# Mutational analysis of an antibody Fv against a Halobacteriales helix-turn-helix protein

Target, a helix-turn-helix type 11 domain-containing protein from Halobacteriales (possibly a single domain): MPGRTPSTSTDDVLAIFEDNSDKCEPFTAPQIAKQLQTDIHRNTARNYLQDLESIGELRTKKVGSGRVWWRPCK

Starting Fv: VH: EVQLVQSGGGLVQPGRSLRLSCTASGFTFSDSDMSWVRQAPGKGLEWVGFIRYENNDYTTEYAASVKGRFTISRDDSKSIAYLQMNSLKTEDTAVYYCTRRGAAFDYWGQGTLVTVSS VL: DVVMTQSPLSLPVTPGEPASISCRSSQSLVTPGGYTLLDWYLQKPGQSPQLLIYLVSRRFSGVPDRFSGSGSGTDFTLKISRVEAEDVGVYYCMQTTYNYPYTFGPGTKVDIK

Computed backbone of the complex, before any changes:
Amino acid sequence: MPGRTPSTSTDDVLAIFEDNSDKCEPFTAPQIAKQLQTDIHRNTARNYLQDLESIGELRTKKVGSGRVWWRPCK
Amino acid sequence: EVQLVQSGGGLVQPGRSLRLSCTASGFTFSDSDMSWVRQAPGKGLEWVGFIRYENNDYTTEYAASVKGRFTISRDDSKSIAYLQMNSLKTEDTAVYYCTRRGAAFDYWGQGTLVTVSS
Amino acid sequence: DVVMTQSPLSLPVTPGEPASISCRSSQSLVTPGGYTLLDWYLQKPGQSPQLLIYLVSRRFSGVPDRFSGSGSGTDFTLKISRVEAEDVGVYYCMQTTYNYPYTFGPGTKVDIK
């Protein structure tokens, strides 16, 4: 990857949840950053997750000191 | 069908208080963020504030013009959103709408007129 | 505050003709994840506002396909390909970025000539 072009998008994040679309599995921002297998910070992953929640693709909930994200079950 | 039915408006004097209600049906109210939007007579739309649902700790945000005077709250057991308006001013005269936030403001109440006049 | 402007503010139309409304924002409406948080609402005479378009170009359920939205960054357009009598009212663009408050444009009144 020459330069500083990001290789990750919200579509890549959403795909992690769609691979498990029939299970509604929740993830944290660090877990999403790890699964993307790109060099992104968990804060960048959290921004993507927040965007997806704001447009209705994901739900979120505070759990202890952390936050989990999941695709709504059908 | 999604419905938002509003009540609680009227004519009040400056400095007084009024509480508006927005009763929801046809969706899971406790899973939805709610907003208030107002429209002064003959004018455009102005966002007043929102309240998030439980998963975001019921946090609120307000427009600067109402912050400190207005309070948004909710009763999930009754499916009602509230707008408590204190220290009302003549410039608060408007039709007040409650609206649900999905990806956008997809459903709106019928509007409630609040007139603040001596 | 993010300032939203619209042009024109008044748009007389002939039924069957196209119409176009411009909306501009004082700063980018693009989120870190690349979404552009720009919506369009219609308020018909005597009615509550109704959602037409969200995320710049996504048509809300039940909105006719003669309505389309486009744009990027700070410059947005709502088009009506063939205006019908039921399309009269005031059209508002709105931004819902994380820079509170949320703000509307001043509105464009569409009316029959």

All structures and effects on binding were predicted computationally rather than measured. Binder residues carry the prefix H: (heavy) or L: (light), and target residues have none. Numbering is sequential along each chain.

The site combined helical residues T10 and N47 to I55 with strand residues around R59 and R67. Initially, the light chain covered the helices: L:T31, L:G33, L:Y35 and L:Y98 surrounded D51, and L:L55 joined H:A103 against I55. In the heavy chain, H:D31 formed a salt bridge with R59, CDR-H2 hydrogen-bonded to the strands, and E53 lay near both its salt-bridge partner H:R52 and the like-charged H:D33. Each step mutated the best design so far, termed the baseline.

## Step 1. H:R101G/L:Y35A

H:R101G/L:Y35A was a predicted improvement and became the baseline. H:R101 in CDR-H3 had only grazed S54, and glycine made no stable contact. In CDR-L1, alanine gave up the tyrosine's contacts with T10, L52 and I55 but stayed against D51, bonding to it through the backbone as L:G33 ceased to. The pose shifted, adding hydrogen bonds from H:D31 to R59, H:Y53 to T60 and H:N56 to E53. Removing bulk may have let the Fv settle more favorably.

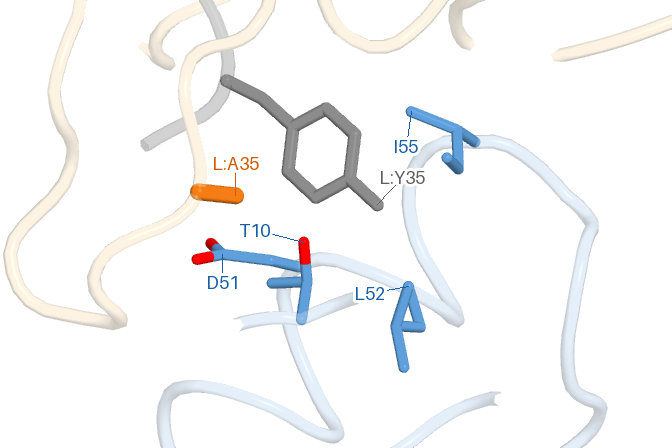
L:Y35A beside T10, D51, L52 and I55, with the old side chain gray, the new one orange and target residues blue. The close-ups each come from a single predicted structure, whose polar contacts are dashed; the text goes by what most predictions agree on, which may be fewer bonds.

## Step 2. L:P32V/L:A35V

Relative to the baseline, L:P32V/L:A35V weakened the predicted association and was discarded. L:V32 lay more firmly against N47 than proline had. L:V35 reached Y48 but lost the backbone hydrogen bond to D51, and the H:R52 salt bridge with E53 also disappeared. The added packing apparently did not repay these polar losses.

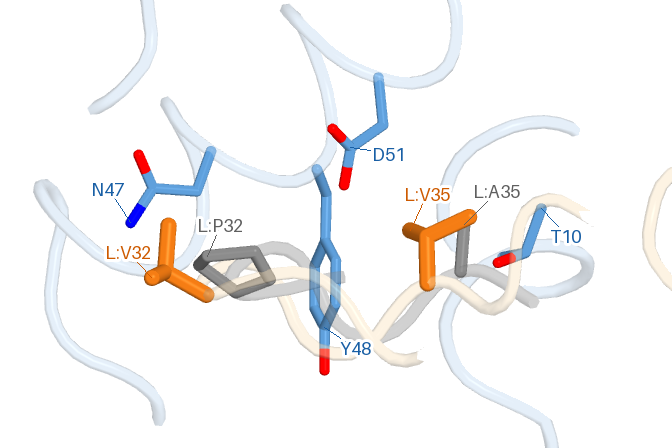
L:A35V and L:P32V with T10, N47, Y48 and D51.

## Step 3. H:N55D/H:G101S

Variant H:N55D/H:G101S was computed to be affinity-lowering and was not kept. In CDR-H2, H:D55 exchanged the asparagine's hydrogen bond to the T60 backbone for contact with K61 and a bond from its own backbone to R67. H:S101 only brushed I55 and G56. H:Y53 gained a hydrogen bond to E53, but H:R100 now lay near R59, a possible source of repulsion.

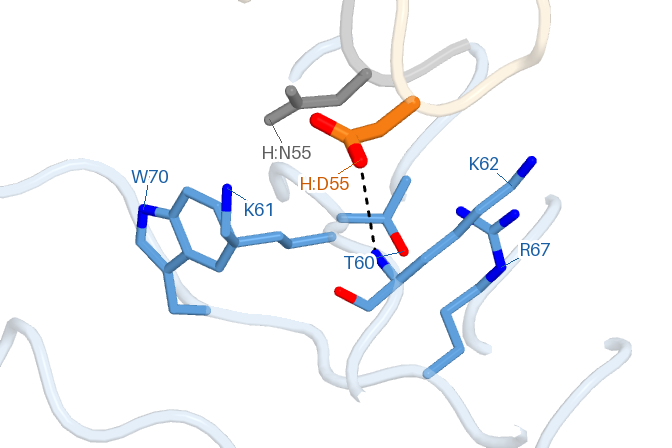
H:N55D with T60, K61, K62, R67 and W70.

## Step 4. H:D33N/H:N55D

The H:D33N/H:N55D variant was expected to bind more tightly than the baseline, which it replaced. In CDR-H1, H:N33 turned a like-charge encounter with E53 into a hydrogen bond. H:D55 left the T60 backbone, lay against K61 and W70, and formed a salt bridge with K61. H:Y53 engaged E53 as H:R52 and H:N56 released it. Since H:N55D also featured in step 3, its partner mutation evidently mattered, plausibly by relieving repulsion at E53.

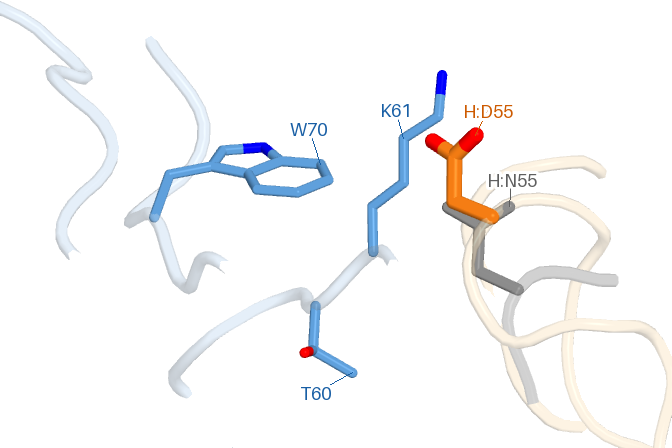
H:N55D with T60, K61 and W70.

## Step 5. H:D31N/L:R58Y

H:D31N/L:R58Y was a large predicted setback, and the baseline stood. H:D31 had bonded to R59 through its backbone, and L:R58 in CDR-L2 had formed a salt bridge with D11. Both mutations removed a charge complementary to the nearby target surface. This may have mattered, but the variant could not be placed reliably enough to tell.

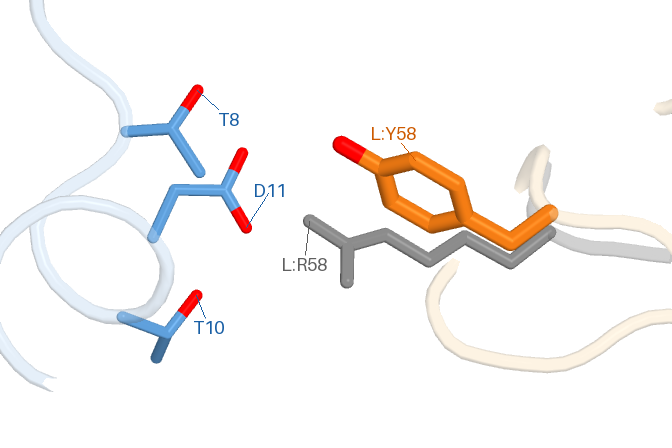
L:R58Y, overlaid on the baseline pose, with T8, T10 and D11.

## Step 6. H:G101R/L:A35L

Relative to the baseline, H:G101R/L:A35L strengthened the modelled association and was carried forward. The restored H:R101 hydrogen-bonded to the S54 backbone, where glycine had offered no steady contact. L:L35 kept alanine's interactions with D51 and extended to T10 and I55, a reach suited to a medium-sized hydrophobic side chain. L:G34 added a backbone bond to D51. These gains apparently outweighed the lost contacts of H:N33 with E53, H:A103 with S54 and H:A104 with I55.

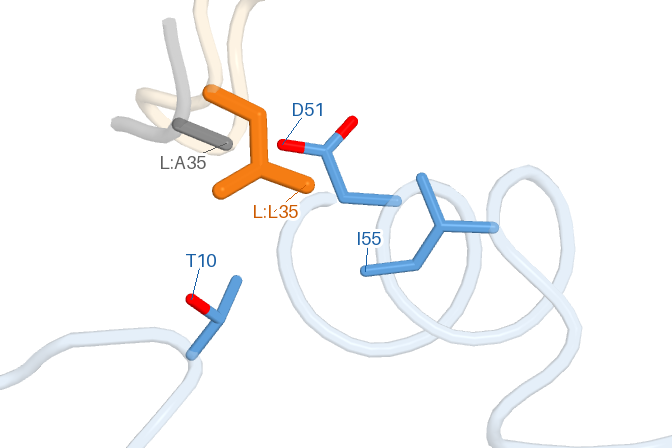
L:A35L with T10, D51 and I55.

## Step 7. H:T28E/H:D55F

Variant H:T28E/H:D55F was predicted to be strongly affinity-lowering and was dropped. Neither threonine nor glutamate at H:28 in CDR-H1 engaged the target consistently, and H:F55 lay against K61 and W70 as aspartate had. The contacts did not explain so large a loss, although the negative charge beside K61 was gone.

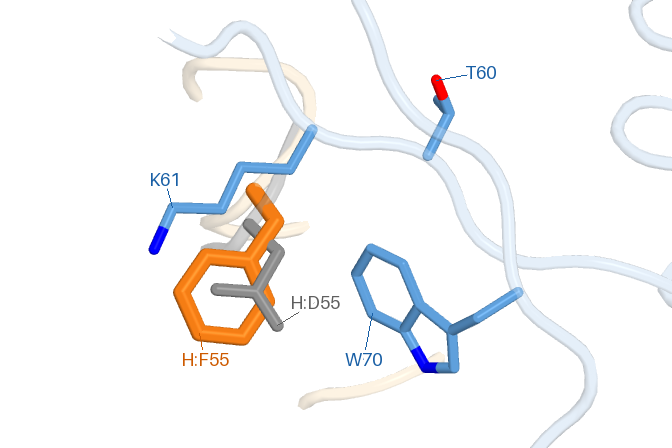
H:D55F with T60, K61 and W70.

## Step 8. L:L35K/L:Y98P

The L:L35K/L:Y98P variant was expected to bind far less tightly than the baseline and was set aside. Its binding mode was unresolved. L:Y98 in CDR-L3 had hydrogen-bonded to Q50, D51 and S54, a network that proline, lacking both reach and a hydroxyl, was unlikely to sustain. Lysine also introduced a charge where leucine had met the nonpolar I55.

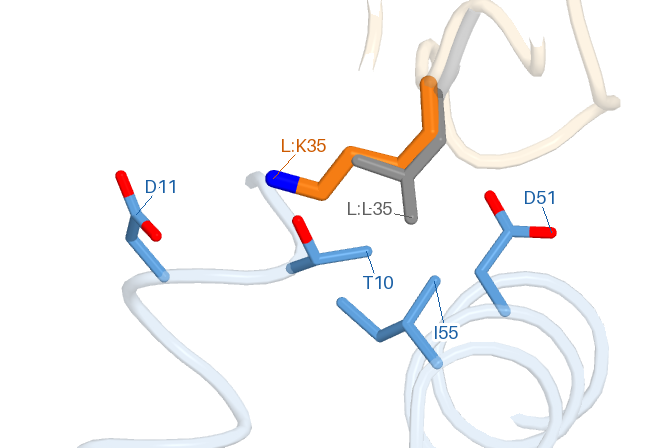
L:L35K, overlaid on the baseline pose, with T10, D11, D51 and I55.

## Step 9. H:R101F/H:G102S

The prediction for H:R101F/H:G102S was a setback, leaving the baseline unchanged. Phenylalanine could not reproduce the arginine's hydrogen bond to the S54 backbone and found no lasting contact. H:S102, like glycine, only skimmed the end of the helix. H:D55 also lost its contact with K61, so the cost may have extended beyond CDR-H3.

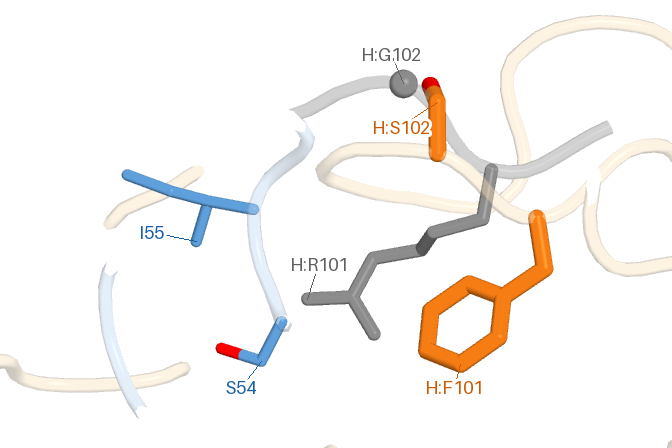
H:G102S and H:R101F with S54 and I55.

## Step 10. H:A103R/L:Y98R

Relative to the baseline, H:A103R/L:Y98R greatly weakened the computed association and was rejected. H:R103 replaced a marginal contact at I55 with a salt bridge to E57, and L:R98 formed another with D51. However, the tyrosine's packing and hydrogen bonds at Q50 and S54 vanished, and a backbone bond to D51 passed from L:L35 to L:G33. Charge pairing appeared to be a poor substitute for the tyrosine's fit along the helix.

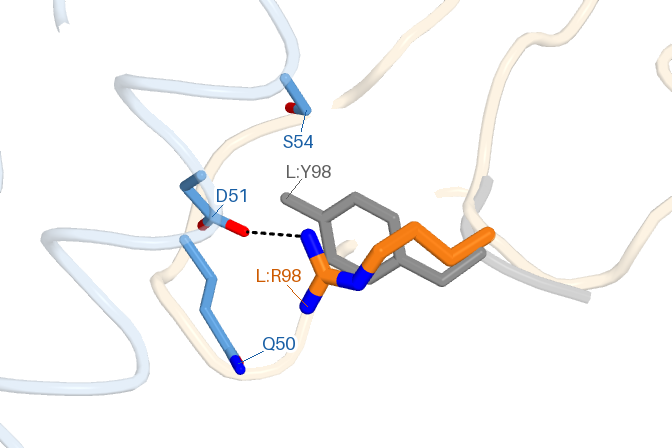
L:Y98R with Q50, D51 and S54.

## Step 11. H:Y53K/L:Y98L

Variant H:Y53K/L:Y98L was modelled as strongly affinity-lowering and was not retained. H:Y53 in CDR-H2 had spanned helix and strand, lying against E53 and R59 and hydrogen-bonding to E53 and the T60 backbone, while L:Y98 had held Q50, D51 and S54. No dependable complex emerged, possibly because both chains lost an aromatic anchor at once.

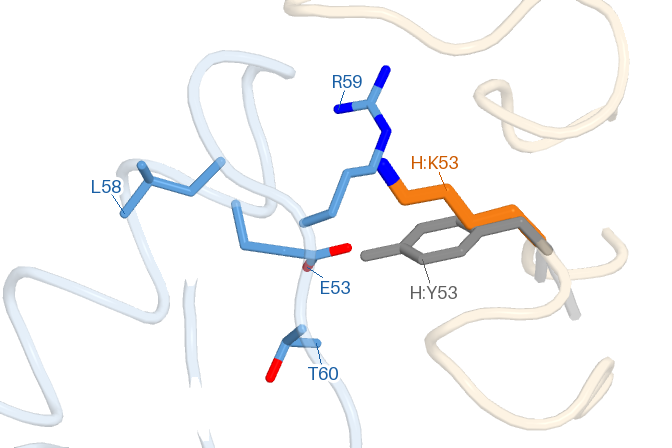
H:Y53K, overlaid on the baseline pose, with E53, L58, R59 and T60.

## Step 12. H:D55S/L:G33T

The H:D55S/L:G33T variant was expected to bind less tightly than the baseline and was discarded. H:S55 stayed against K61 and W70 and added a bond to the T60 backbone, while H:D31 gained a salt bridge with R59. L:T33 pressed against N47, Y48 and D51, which glycine had only brushed, and hydrogen-bonded to D51. However, L:G34 and L:L35 lost their backbone bonds to D51, suggesting that the loop's fit was disturbed.

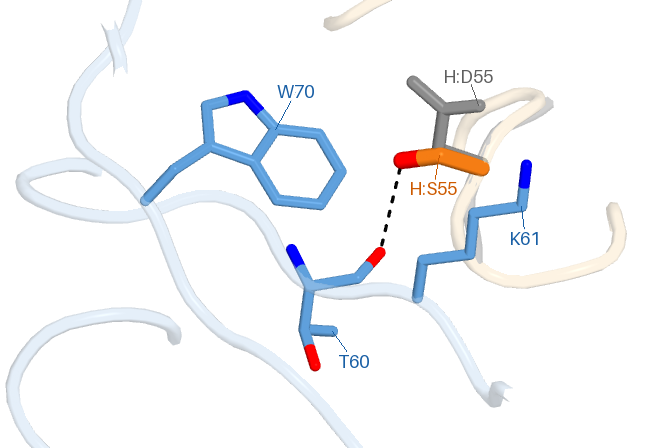
H:D55S with T60, K61 and W70.

## Step 13. H:T28Y/H:R101F

H:T28Y/H:R101F amounted to a large computed setback and was dropped. H:T28 had made no stable contact, whereas H:R101 had bonded to the S54 backbone. The variant's placement was too uncertain to assign contacts. Together with step 9, the result argued against phenylalanine at H:101, although the greater loss here remained unexplained.

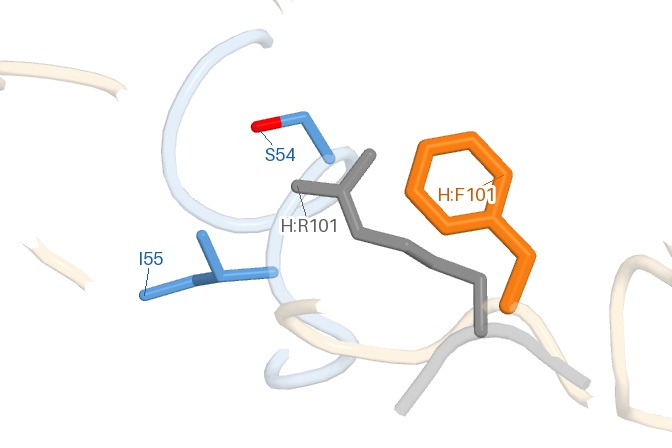
H:R101F, overlaid on the baseline pose, with S54 and I55.

## Step 14. H:D31Q/H:D55L

Relative to the baseline, H:D31Q/H:D55L weakened the predicted association and was not kept. H:Q31 preserved the backbone bond to R59, and H:L55 preserved the packing against K61 and W70, so direct contacts offered no explanation. Removing two acidic groups may have reduced longer-range attraction to this basic strand.

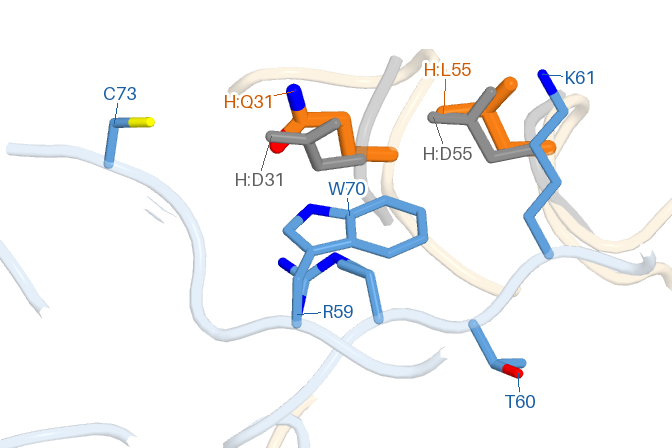
H:D55L and H:D31Q with R59, T60, K61, W70 and C73.

## Step 15. H:G102W/L:T31R

Variant H:G102W/L:T31R was computed to lower affinity sharply, and the baseline stood. H:G102 had lain just within reach of S54, I55 and G56, and L:T31 had touched and hydrogen-bonded to D51. The much larger replacements may have crowded the helix, but no trustworthy pose was available to confirm this.

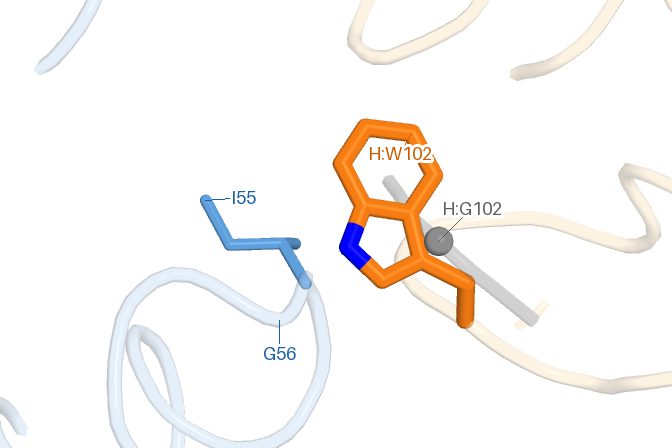
H:G102W with I55 and G56.

## Step 16. H:N56R/L:Y98N

The H:N56R/L:Y98N variant was expected to bind far more weakly than the baseline and was rejected. Its orientation on the target was uncertain. H:N56 had rested on T60 and hydrogen-bonded to R67, which an arginine would be likely to repel. Asparagine at L:98, though polar, was probably too short to span Q50, D51 and S54 as tyrosine had.

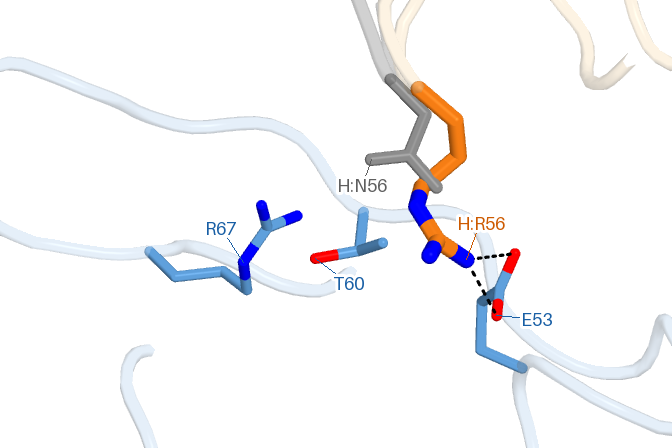
H:N56R with E53, T60 and R67.

## Step 17. L:P32S/L:L35F

L:P32S/L:L35F was a large modelled setback and was set aside. L:P32 had rested on N47, and L:L35 on T10, D51 and I55. The new contacts could not be established. Serine may have loosened CDR-L1, or the rigid phenyl ring may have fitted less well than leucine.

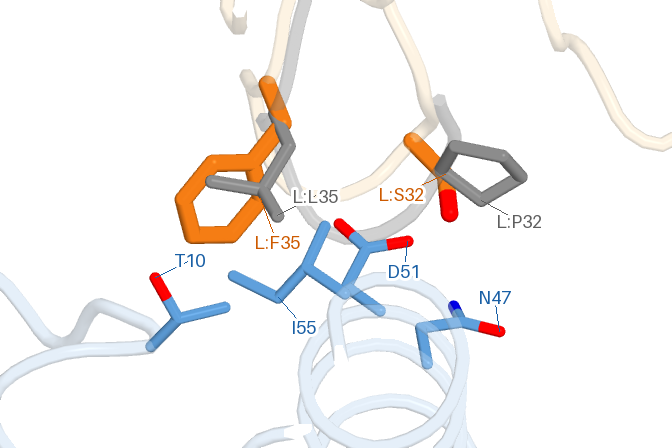
L:L35F and L:P32S, overlaid on the baseline pose, with T10, N47, D51 and I55.

## Step 18. H:G102M/L:Y98F

Relative to the baseline, H:G102M/L:Y98F weakened the computed association and was not retained. H:M102 made only the glancing contacts that glycine had. L:F98 kept its ring against Q50 and S54 but lost all of the tyrosine's hydrogen bonds. The loss was milder than with the other L:98 variants, consistent with contributions from both ring and hydroxyl, although the partner mutations differed.

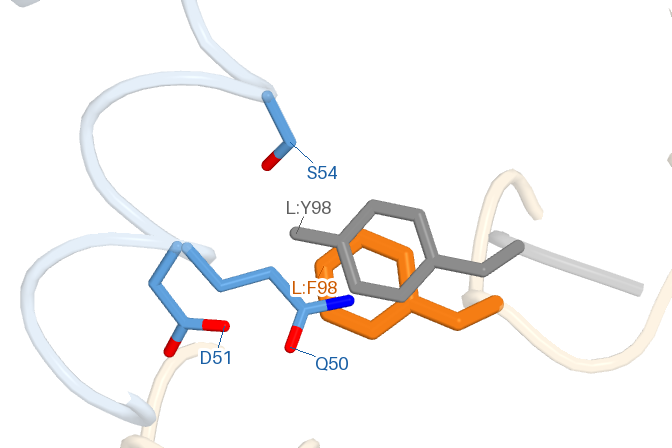
L:Y98F with Q50, D51 and S54.

## Final design

The best design came from step 6 and had the sequence: VH: EVQLVQSGGGLVQPGRSLRLSCTASGFTFSDSNMSWVRQAPGKGLEWVGFIRYEDNDYTTEYAASVKGRFTISRDDSKSIAYLQMNSLKTEDTAVYYCTRRGAAFDYWGQGTLVTVSS VL: DVVMTQSPLSLPVTPGEPASISCRSSQSLVTPGGLTLLDWYLQKPGQSPQLLIYLVSRRFSGVPDRFSGSGSGTDFTLKISRVEAEDVGVYYCMQTTYNYPYTFGPGTKVDIK

It was predicted to bind far better than the starting Fv. Its net changes were H:D33N/H:N55D/L:Y35L, H:R101 having been removed and then restored. Its interface was modelled with confidence, but actual binding remained untested.

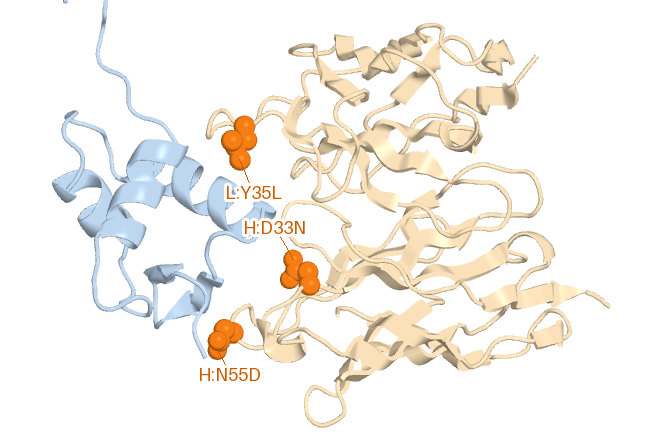
The final complex, with the target pale blue, the binder pale orange and the side chains that differ from the start as orange spheres.

## What the predictions favored

Because mutations came in pairs, preferences at single positions were inferences. On the helical surface, the predictions favored neutral hydrogen-bond donors around D51: threonine at L:31, the backbone of L:34 and L:35, and especially tyrosine at L:98, whose ring also covered Q50 and S54. Leucine at L:35 linked T10, D51 and I55, supported by L:P32 on N47 and L:L55 on I55. Arginine at H:101 reached the S54 backbone in the final design, though it had contributed little contact at the start.

Toward the strands, they favored tyrosine at H:53 between E53 and R59, a neutral amide at H:33 in place of an acid near E53, and asparagine at H:56 beside R67. Aspartates at H:31 and H:55 suited the basic R59 and K61, with the value of H:D55 depending on the accompanying changes.

The changes to avoid, on these predictions, were replacing either anchoring tyrosine, enlarging the glycines at H:102 or L:33, and placing phenylalanine at H:101 or valine, lysine or phenylalanine at L:35. Added packing or salt bridges did not rescue variants that lost the L:35 backbone bond to D51.